Mutating a nanobody against an ABM domain-containing protein

The target is an ABM domain-containing protein: MFVICNRIPVAKGHEAEFERLFLERDDSQSQHPLKSFPGFIRNDILRPTREEPYVVLTYWDSKEDFEAWTNSESFREAHRGRGRSEIFAGHPNLEIHEVIKSVVRA

The starting nanobody, numbered sequentially along its chain: QVQLQESGGGLVQAGGSLRLSCAASGSNYSVLQRTWYRQAPGKQREWVATMILSGYKIYASSVEGRFTLSRDNAKNTVYLQMNSLKPEDTAVYYCNLKTYTGTYWGQGTQVTVSS

In silico complex, binder last:
Amino acid sequence: MFVICNRIPVAKGHEAEFERLFLERDDSQSQHPLKSFPGFIRNDILRPTREEPYVVLTYWDSKEDFEAWTNSESFREAHRGRGRSEIFAGHPNLEIHEVIKSVVRA
Amino acid sequence: QVQLQESGGGLVQAGGSLRLSCAASGSNYSVLQRTWYRQAPGKQREWVATMILSGYKIYASSVEGRFTLSRDNAKNTVYLQMNSLKPEDTAVYYCNLKTYTGTYWGQGTQVTVSS
């Protein structure tokens, strides 16, 4: 299992605009674009509590499944309509990690 | 292994244009992000523009509307078109490539904008 961590620095005072344009647009449908894509497990969107960037976590069965998604129309649709440059304090930073241990509550 | 070569820098008058190139060798695929940074003497390196995996482009506010990213996948090359150049754009411009296997930097190309 792999997690894709996308760290997105958002400029001070633009947090609400970022959340409206990038995070909430898809929730009007019951079918999130990723739900049916092969190898997709989970997507978490993290709001910083201090000066950290926003973080988008996407969990996949394999890196190959993620790569297949990045080449799909579903991926292009999910990334359509990003805001203006003023929203960003810096560029997104994407990291790929393998999950080597998970603990969940019963 | 990926090697990056920047080119297209030089001396230009204010209001002029340059096109920077960043050619990658040793890889045809799996590029996650392509980023241009710049560093002026005595200053910290600053972000200029990023092309994310989908091909979507994000620019620093200081260059938005003047600089444009594009790419040529057949040549494994990303371009930075710089228009309406200002003396404050004077810097060494660095290409950065993030892939599934590593992060790579070019050696830089000097851009000098005279008034």
């Amino acid at each position: 299992m792999f997690v894709i961590c996308n760290r997105i620095p958002v400029a001070k005072g633009h947090e609400a605009e970022f959340e409206r344009l990038f995070l909430e647009r898809d929730d009007s449908q019951s079918q999130h674009p990723l739900k049916s894509f092969p190898g997709f497990i989970r997507n978490d969107i993290l709001r910083p509590t201090r000066e950290e960037p926003y973080v988008v976590l996407t969990y996949w069965d394999s890196k190959e499944d993620f790569e297949a998604w990045t080449n799909s129309e579903s991926f292009r649709e999910a990334h359509r309509g990003r805001g203006r440059s003023e929203i960003f304090a810096g560029h997104p930073n994407l990291e790929i990690h393998e999950v080597i241990k998970s603990v969940v509550r019963a | 292994q990926v090697q990056l070569q920047e080119s297209g820098g030089g001396l230009v008058q204010a209001g002029g244009s340059l096109r920077l190139s960043c050619a990658a060798s040793g890889s045809n695929y799996s590029v996650l992000q392509r980023t241009w940074y710049r560093q002026a003497p005595g200053k910290q390196r600053e972000w200029v523009a990023t092309m994310i995996l989908s091909g979507y482009k994000i620019y620093a506010s200081s260059v938005e509307g003047r600089f444009t990213l594009s790419r040529d996948n057949a040549k494994n090359t990303v371009y930075l078109q710089m228009n309406s150049l200002k003396p404050e754009d004077t810097a060494v411009y660095y290409c950065n490539l993030k892939t599934y296997t590593g992060t790579y930097w070019g050696q830089g190309t000097q851009v000098t904008v005279s008034s």

All structures and binding effects described here are computed; none are measured.

1. With Thr35Tyr, Leu53Val and Tyr59Leu together, predicted binding suffers. In the starting nanobody, Thr35 of CDR1 grazes target His91, while in CDR2 Leu53 rests against target Phe66, Thr70 and Phe75 and the Tyr59 backbone hydrogen-bonds to target Ser85. The variant cannot be placed reliably, and no one mutation can be blamed. The start remains the running best.

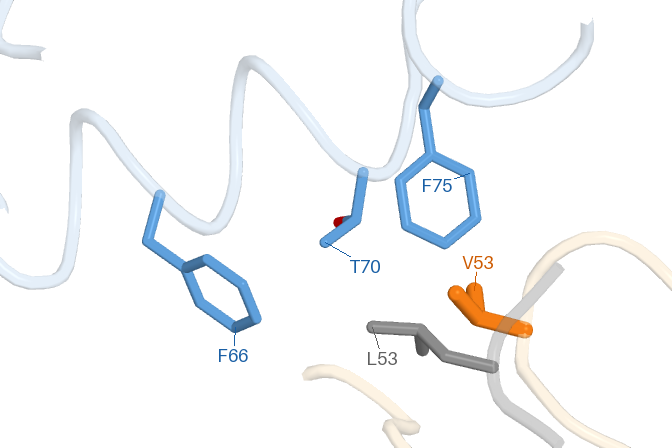
Leu53Val, with the old side chain in gray, the new one in orange, and target Phe66, Thr70 and Phe75 in blue. Throughout, dashed lines are the polar contacts of just the one model drawn; the text follows the consensus of the predictions, so the two can differ.

2. The Tyr59Pro change is roughly neutral for predicted binding. The backbone hydrogen bond to target Ser85 gives way to packing against the same residue, which suggests that the tyrosine ring contributes little. The running best is unchanged.

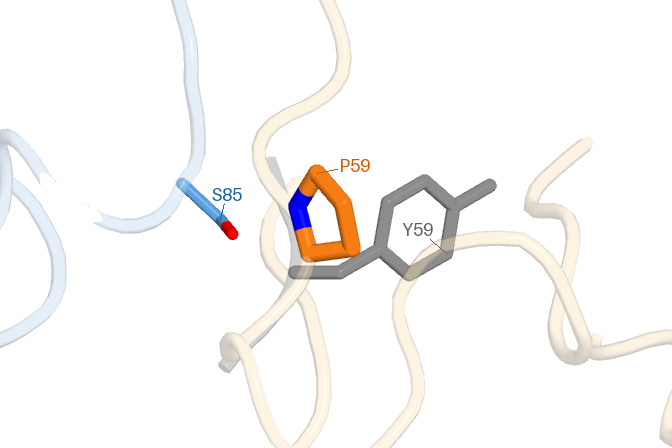
Tyr59Pro beside target Ser85.

3. For binding to the target, Ser30Asp, Leu32Gln and Tyr59Pro together are predicted to be harmful. In the starting CDR1, Ser30 hydrogen-bonds to target Glu67 and Leu32 lies against target Leu94 and Ile96. The variant has no dependable pose and is dropped. An acid beside a glutamate or an amide on a hydrophobic patch could each be costly, but they are not tested separately.

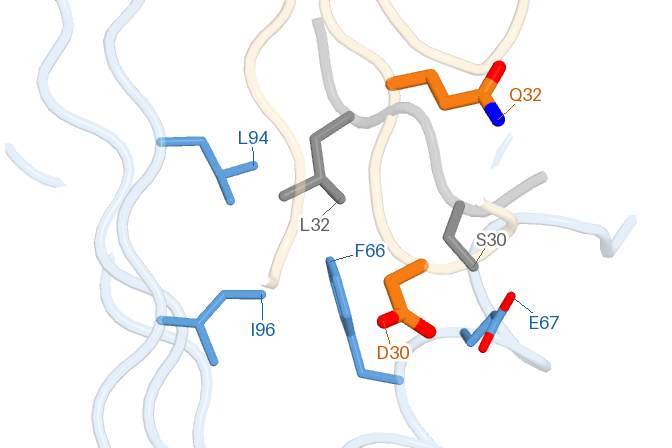
Ser30Asp and Leu32Gln laid onto the earlier pose, with target Phe66, Glu67, Leu94 and Ile96.

4. When Ile52Gln, Ser54Gly and Tyr59Pro are modelled in CDR2, the complex is stabilized. Ile52 only brushes target His79 and Pro92, whereas Gln52 hydrogen-bonds to Asn6 on a target strand. Gly54 gives up the serine's packing against target Phe75, and Pro59 makes little contact. Elsewhere, binder Tyr56 gains target His79, and binder Ser61 and Glu64 add contacts with target Ser85. The Asn6 bond is a plausible source of the gain, though it is not isolated here. All three mutations enter the running best.

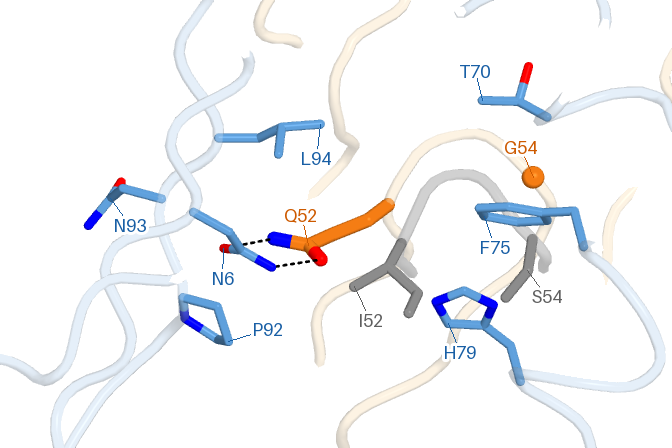
Ile52Gln and Ser54Gly among target residues including Asn6, Thr70, Phe75, His79 and Pro92.

5. With Leu32Met, affinity is expected to decrease. The longer side chain extends from target Leu94 to Glu95 and Ile96, but binder Tyr37, Tyr56 and Ser61 lose their packing against target His91, His79 and Ser85, respectively. Those losses may outweigh the gains here and in CDR2, and Leu32 stays.

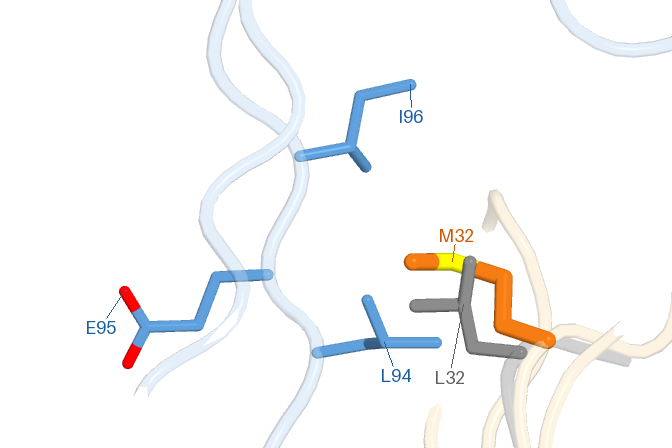
Leu32Met along target Leu94, Glu95 and Ile96.

6. As for Ser30Asn, predicted binding is essentially unaffected. In the running best, Ser30 now scarcely reaches target Glu67. Asparagine hydrogen-bonds to it, but binder Glu64 loses its bond to the backbone of target Ser85. The exchange may be about even, and the mutation is not kept.

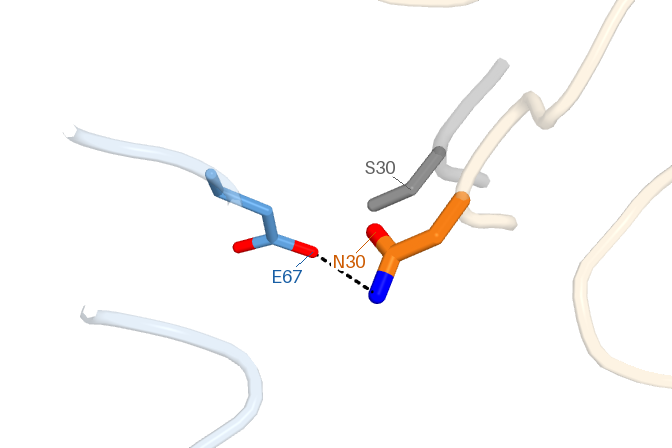
Ser30Asn next to target Glu67.

7. The combination of Gln52Gly, Tyr56Gly and Tyr100Trp hurts predicted binding. The glycines remove the bond from Gln52 to target Asn6 and the contacts of Tyr56 with target His79 and Arg82. In CDR3, tryptophan reaches target Phe2, Ile4 and Phe66 but forfeits the tyrosine's hydrogen bond to target Glu67. The extra hydrophobic contact apparently cannot cover these losses, whose individual costs are unknown. None of the three is kept.

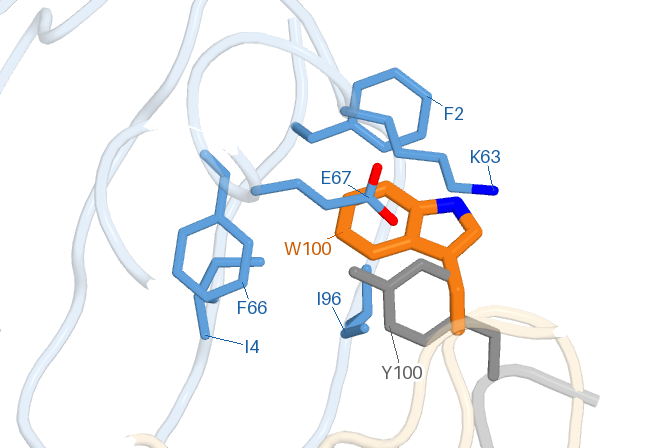
Tyr100Trp with target Phe2, Ile4, Lys63, Phe66, Glu67 and Ile96.

8. For binding to the target, Gln52Ser is computed to be harmful. Serine is polar but seems too short to reach target Asn6, and sits against target Pro92 instead. The pose shifts, and binder Gln33 loses its hydrogen bond to the backbone of target Leu94. This argues that the reach of Gln52 matters, and it stays.

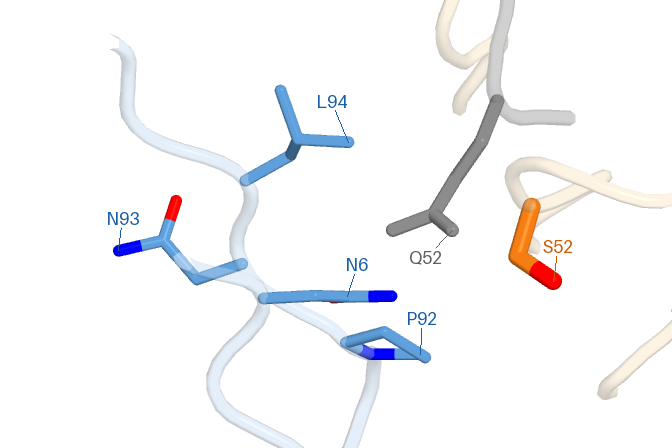
Gln52Ser with target Asn6, Pro92, Asn93 and Leu94.

9. With Ser30Arg, affinity is expected to increase. Where serine hardly meets Glu67 on the target helix, arginine packs against it and forms a salt bridge. Since asparagine's neutral hydrogen bond brings no net gain, positive charge and length probably make the difference. Arg30 joins the running best.

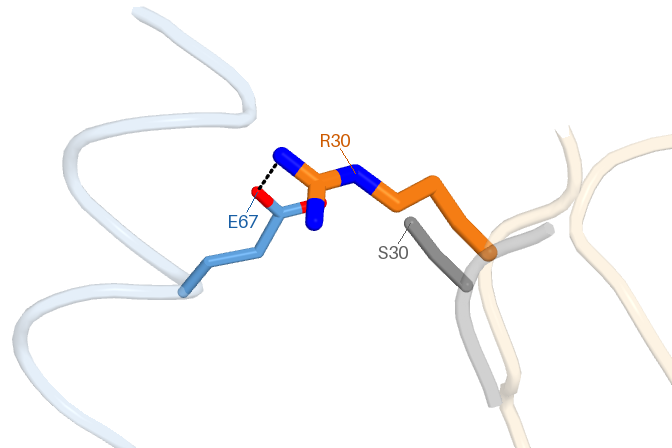
Ser30Arg beside target Glu67.

10. In the case of Gln52Asp, predicted binding suffers badly. Glutamine bonds to target Asn6 and leans on target Leu94, while aspartate holds no stable contact. Binder Tyr100 also loses its hydrogen bond to target Glu67. The penalty exceeds that of serine, perhaps because a short carboxylate sheds water without finding a partner. Gln52 is retained.

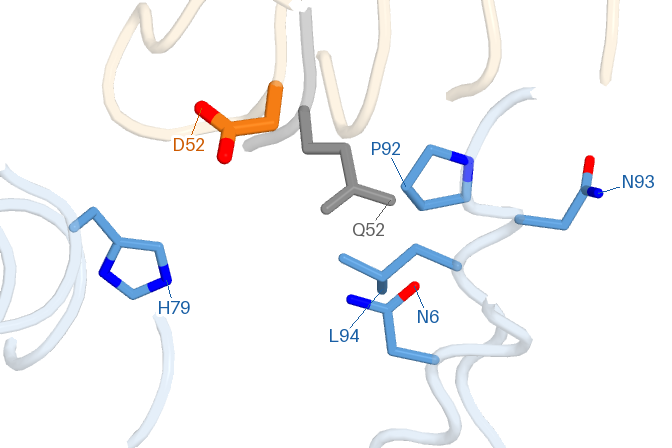
Gln52Asp amid target Asn6, His79, Pro92, Asn93 and Leu94.

11. The Tyr56Ile change helps predicted binding. At this CDR2 position, tyrosine lies against target His79 and Arg82; isoleucine keeps His79 and trades Arg82 for Phe75. A compact, branched hydrocarbon seems well suited to these two rings on the target's helical surface. Ile56 is carried forward.

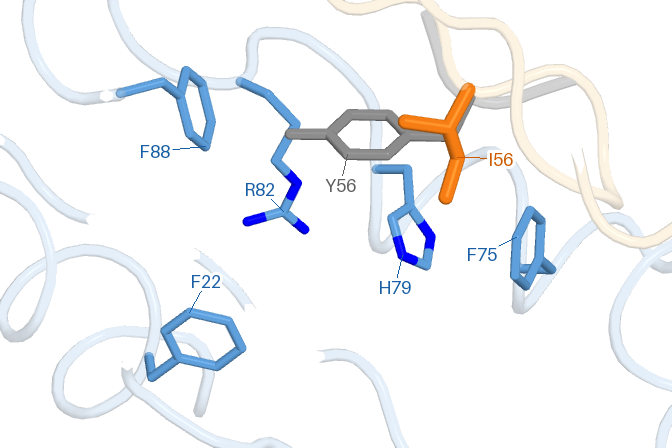
Tyr56Ile with target Phe22, Phe75, His79, Arg82 and Phe88.

12. When Ile58Pro is modelled, the complex is severely destabilized. Ile58 of CDR2 nestles against Phe88 and Pro92 in a target loop, and the variant yields no trustworthy pose. Proline could both remove that hydrophobic packing and distort the nanobody's backbone, though neither can be confirmed. Ile58 stays.

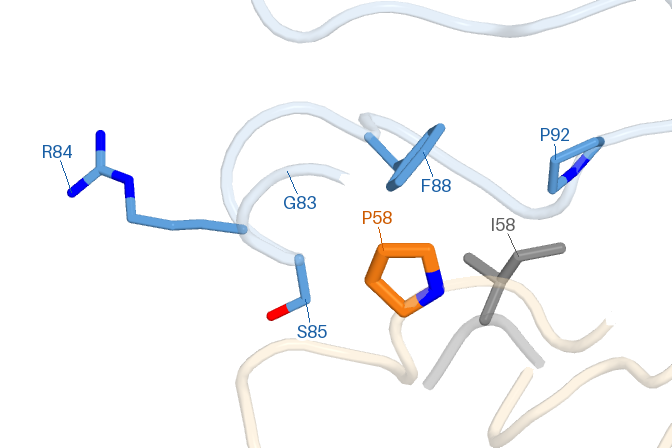
Ile58Pro laid onto the earlier pose, with target Gly83, Arg84, Ser85, Phe88 and Pro92.

13. With Pro59Arg, affinity is expected to fall. Both residues merely skim target Ser85, and binder Thr50 and Gln52 actually gain packing against target Pro92. The contacts do not explain this result. The running best keeps Pro59.

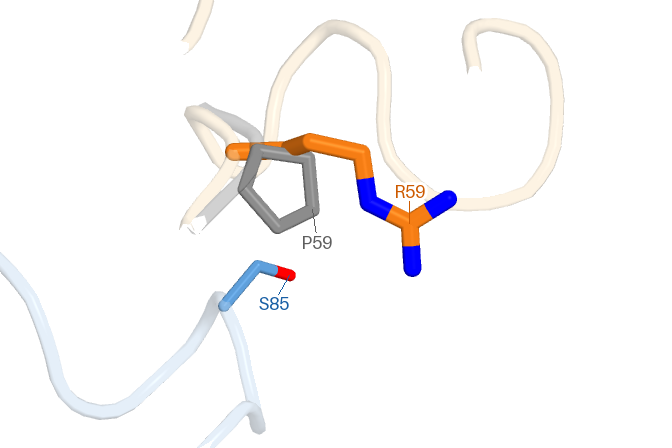
Pro59Arg near target Ser85.

14. As for Tyr100Arg, predicted binding suffers. Tyrosine spans target Lys63, Glu67 and Ile96 and hydrogen-bonds to the glutamate. Arginine keeps only a glancing contact with Ile96 and makes no salt bridge, while binder Arg30 loses its packing against Glu67. A second positive charge in this region appears to be a poor substitute for the ring, and it is not kept.

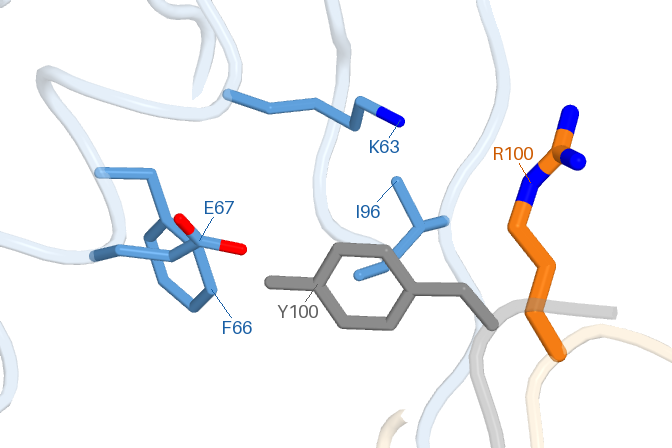
Tyr100Arg with target Lys63, Phe66, Glu67 and Ile96.

15. The Tyr100Leu change hurts computed binding. Leucine packs against target Phe66 and Glu67 and its backbone bonds to target Lys63, but the Glu67 hydrogen bond and Ile96 contact disappear. Although binder Thr50 gains contacts, binder Gln33 loses its bonds to the target backbone at Pro92 and Leu94. Hydrophobicity alone seems insufficient, and Tyr100 stays.

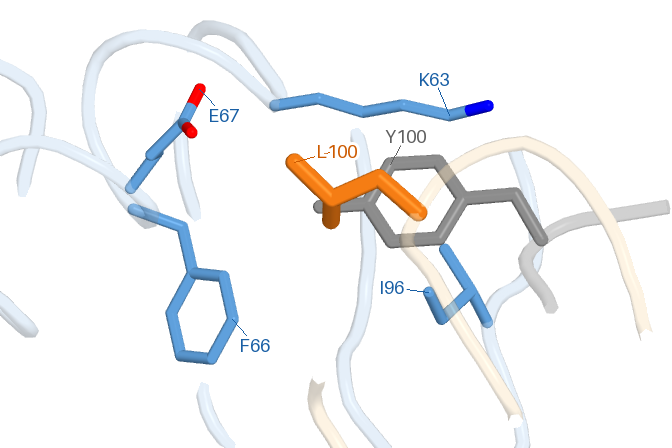
Tyr100Leu among target Lys63, Phe66, Glu67 and Ile96.

16. For binding to the target, Ile56Thr is predicted to be harmful. Threonine is branched like isoleucine but smaller and more polar, and it only grazes target Phe75, His79 and Arg82. This supports the idea that nonpolar bulk against the two rings underlies the benefit of Ile56, which is retained.

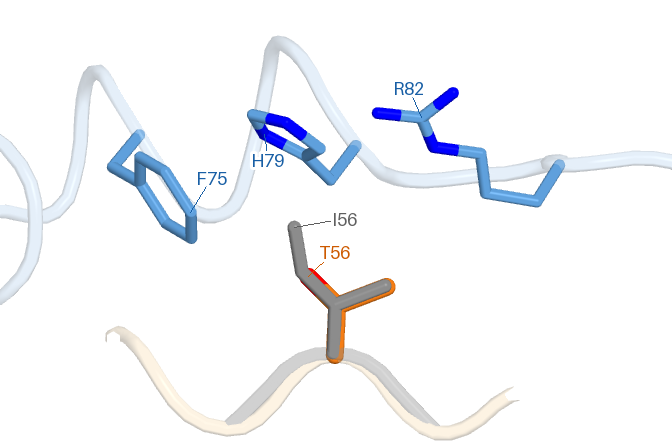
Ile56Thr beside target Phe75, His79 and Arg82.

17. With Gln33Gly, affinity is expected to decrease. This CDR1 glutamine hydrogen-bonds to the target backbone at Pro92 and Leu94, and glycine has no lasting contact. New packing by binder Thr50 and Leu53 apparently fails to replace that polar anchor. Gln33 stays.

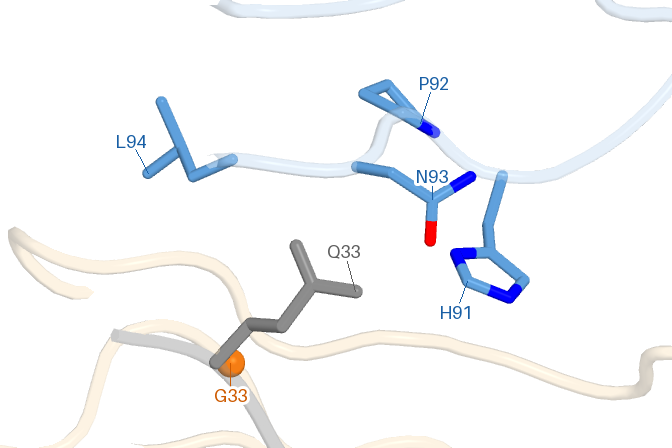
Gln33Gly along target His91, Pro92, Asn93 and Leu94.

18. When Thr50Val is modelled, the complex is stabilized. Thr50 of CDR2 sits loosely by target His91 and Pro92; valine, with a methyl in place of the hydroxyl, packs against the histidine. The backbone of binder Pro59 also gains a hydrogen bond to target Ser85, while binder Trp47 loses target Phe88. A nonpolar group of similar size probably fits the histidine ring better. Val50 enters the running best.

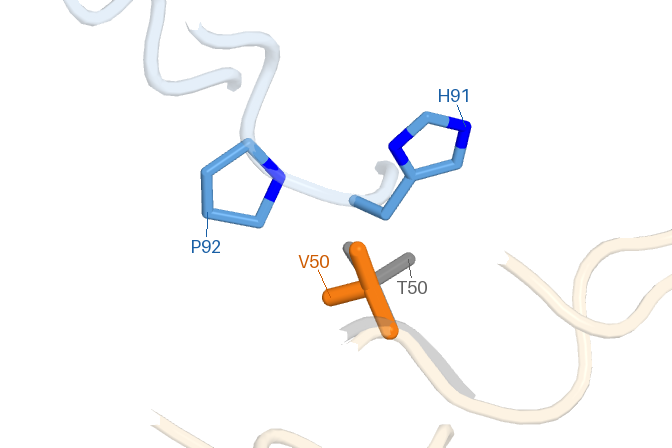
Thr50Val with target His91 and Pro92.

The best design overall carries Ser30Arg, Thr50Val, Ile52Gln, Ser54Gly, Tyr56Ile and Tyr59Pro. It is predicted to bind far better than the start, and its interface is modelled with confidence.

Its sequence: QVQLQESGGGLVQAGGSLRLSCAASGSNYRVLQRTWYRQAPGKQREWVAVMQLGGIKIPASSVEGRFTLSRDNAKNTVYLQMNSLKPEDTAVYYCNLKTYTGTYWGQGTQVTVSS

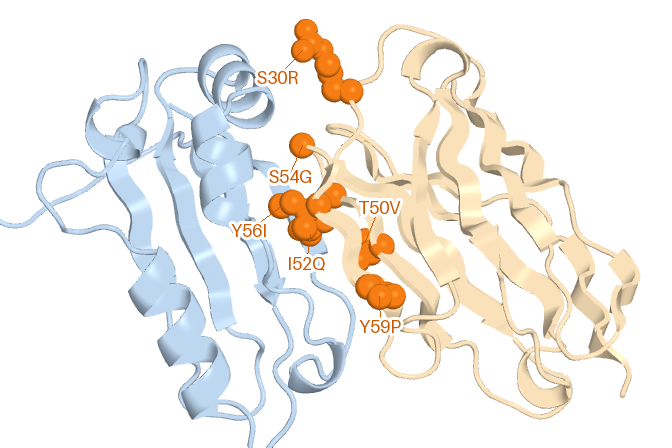
The whole final complex, with the target in pale blue, the nanobody in pale orange and the side chains that differ from the start as orange spheres.

Against this target, the predictions favor polar side chains long enough to reach specific partners: binder Arg30 and Tyr100 at target Glu67, binder Gln52 at target Asn6, and binder Gln33 at the target backbone around Leu94. Between these they favor aliphatic packing, with binder Leu32 on target Leu94 and Ile96, Val50 on target His91, Ile56 on target Phe75 and His79, and Ile58 on target Phe88 and Pro92.

The modelled interface also uses binder Leu53 against target Phe66 and Thr70, binder Lys98 at the backbone of target Leu94, framework Tyr37 and Trp47 around target His91, and framework Ser61 and Glu64 at target Ser85, though none of these is tested alone. Binder Gly54 and Pro59 are tolerated, with no demonstrated benefit of their own.

In the nanobody, the predictions weigh most heavily against aspartate at 52 and proline at 58. They also disfavor shortening the glutamines at 33 and 52, a small polar residue at 56, methionine at 32, arginine at 59, and replacing Tyr100 with a side chain that offers only charge or only hydrophobic bulk.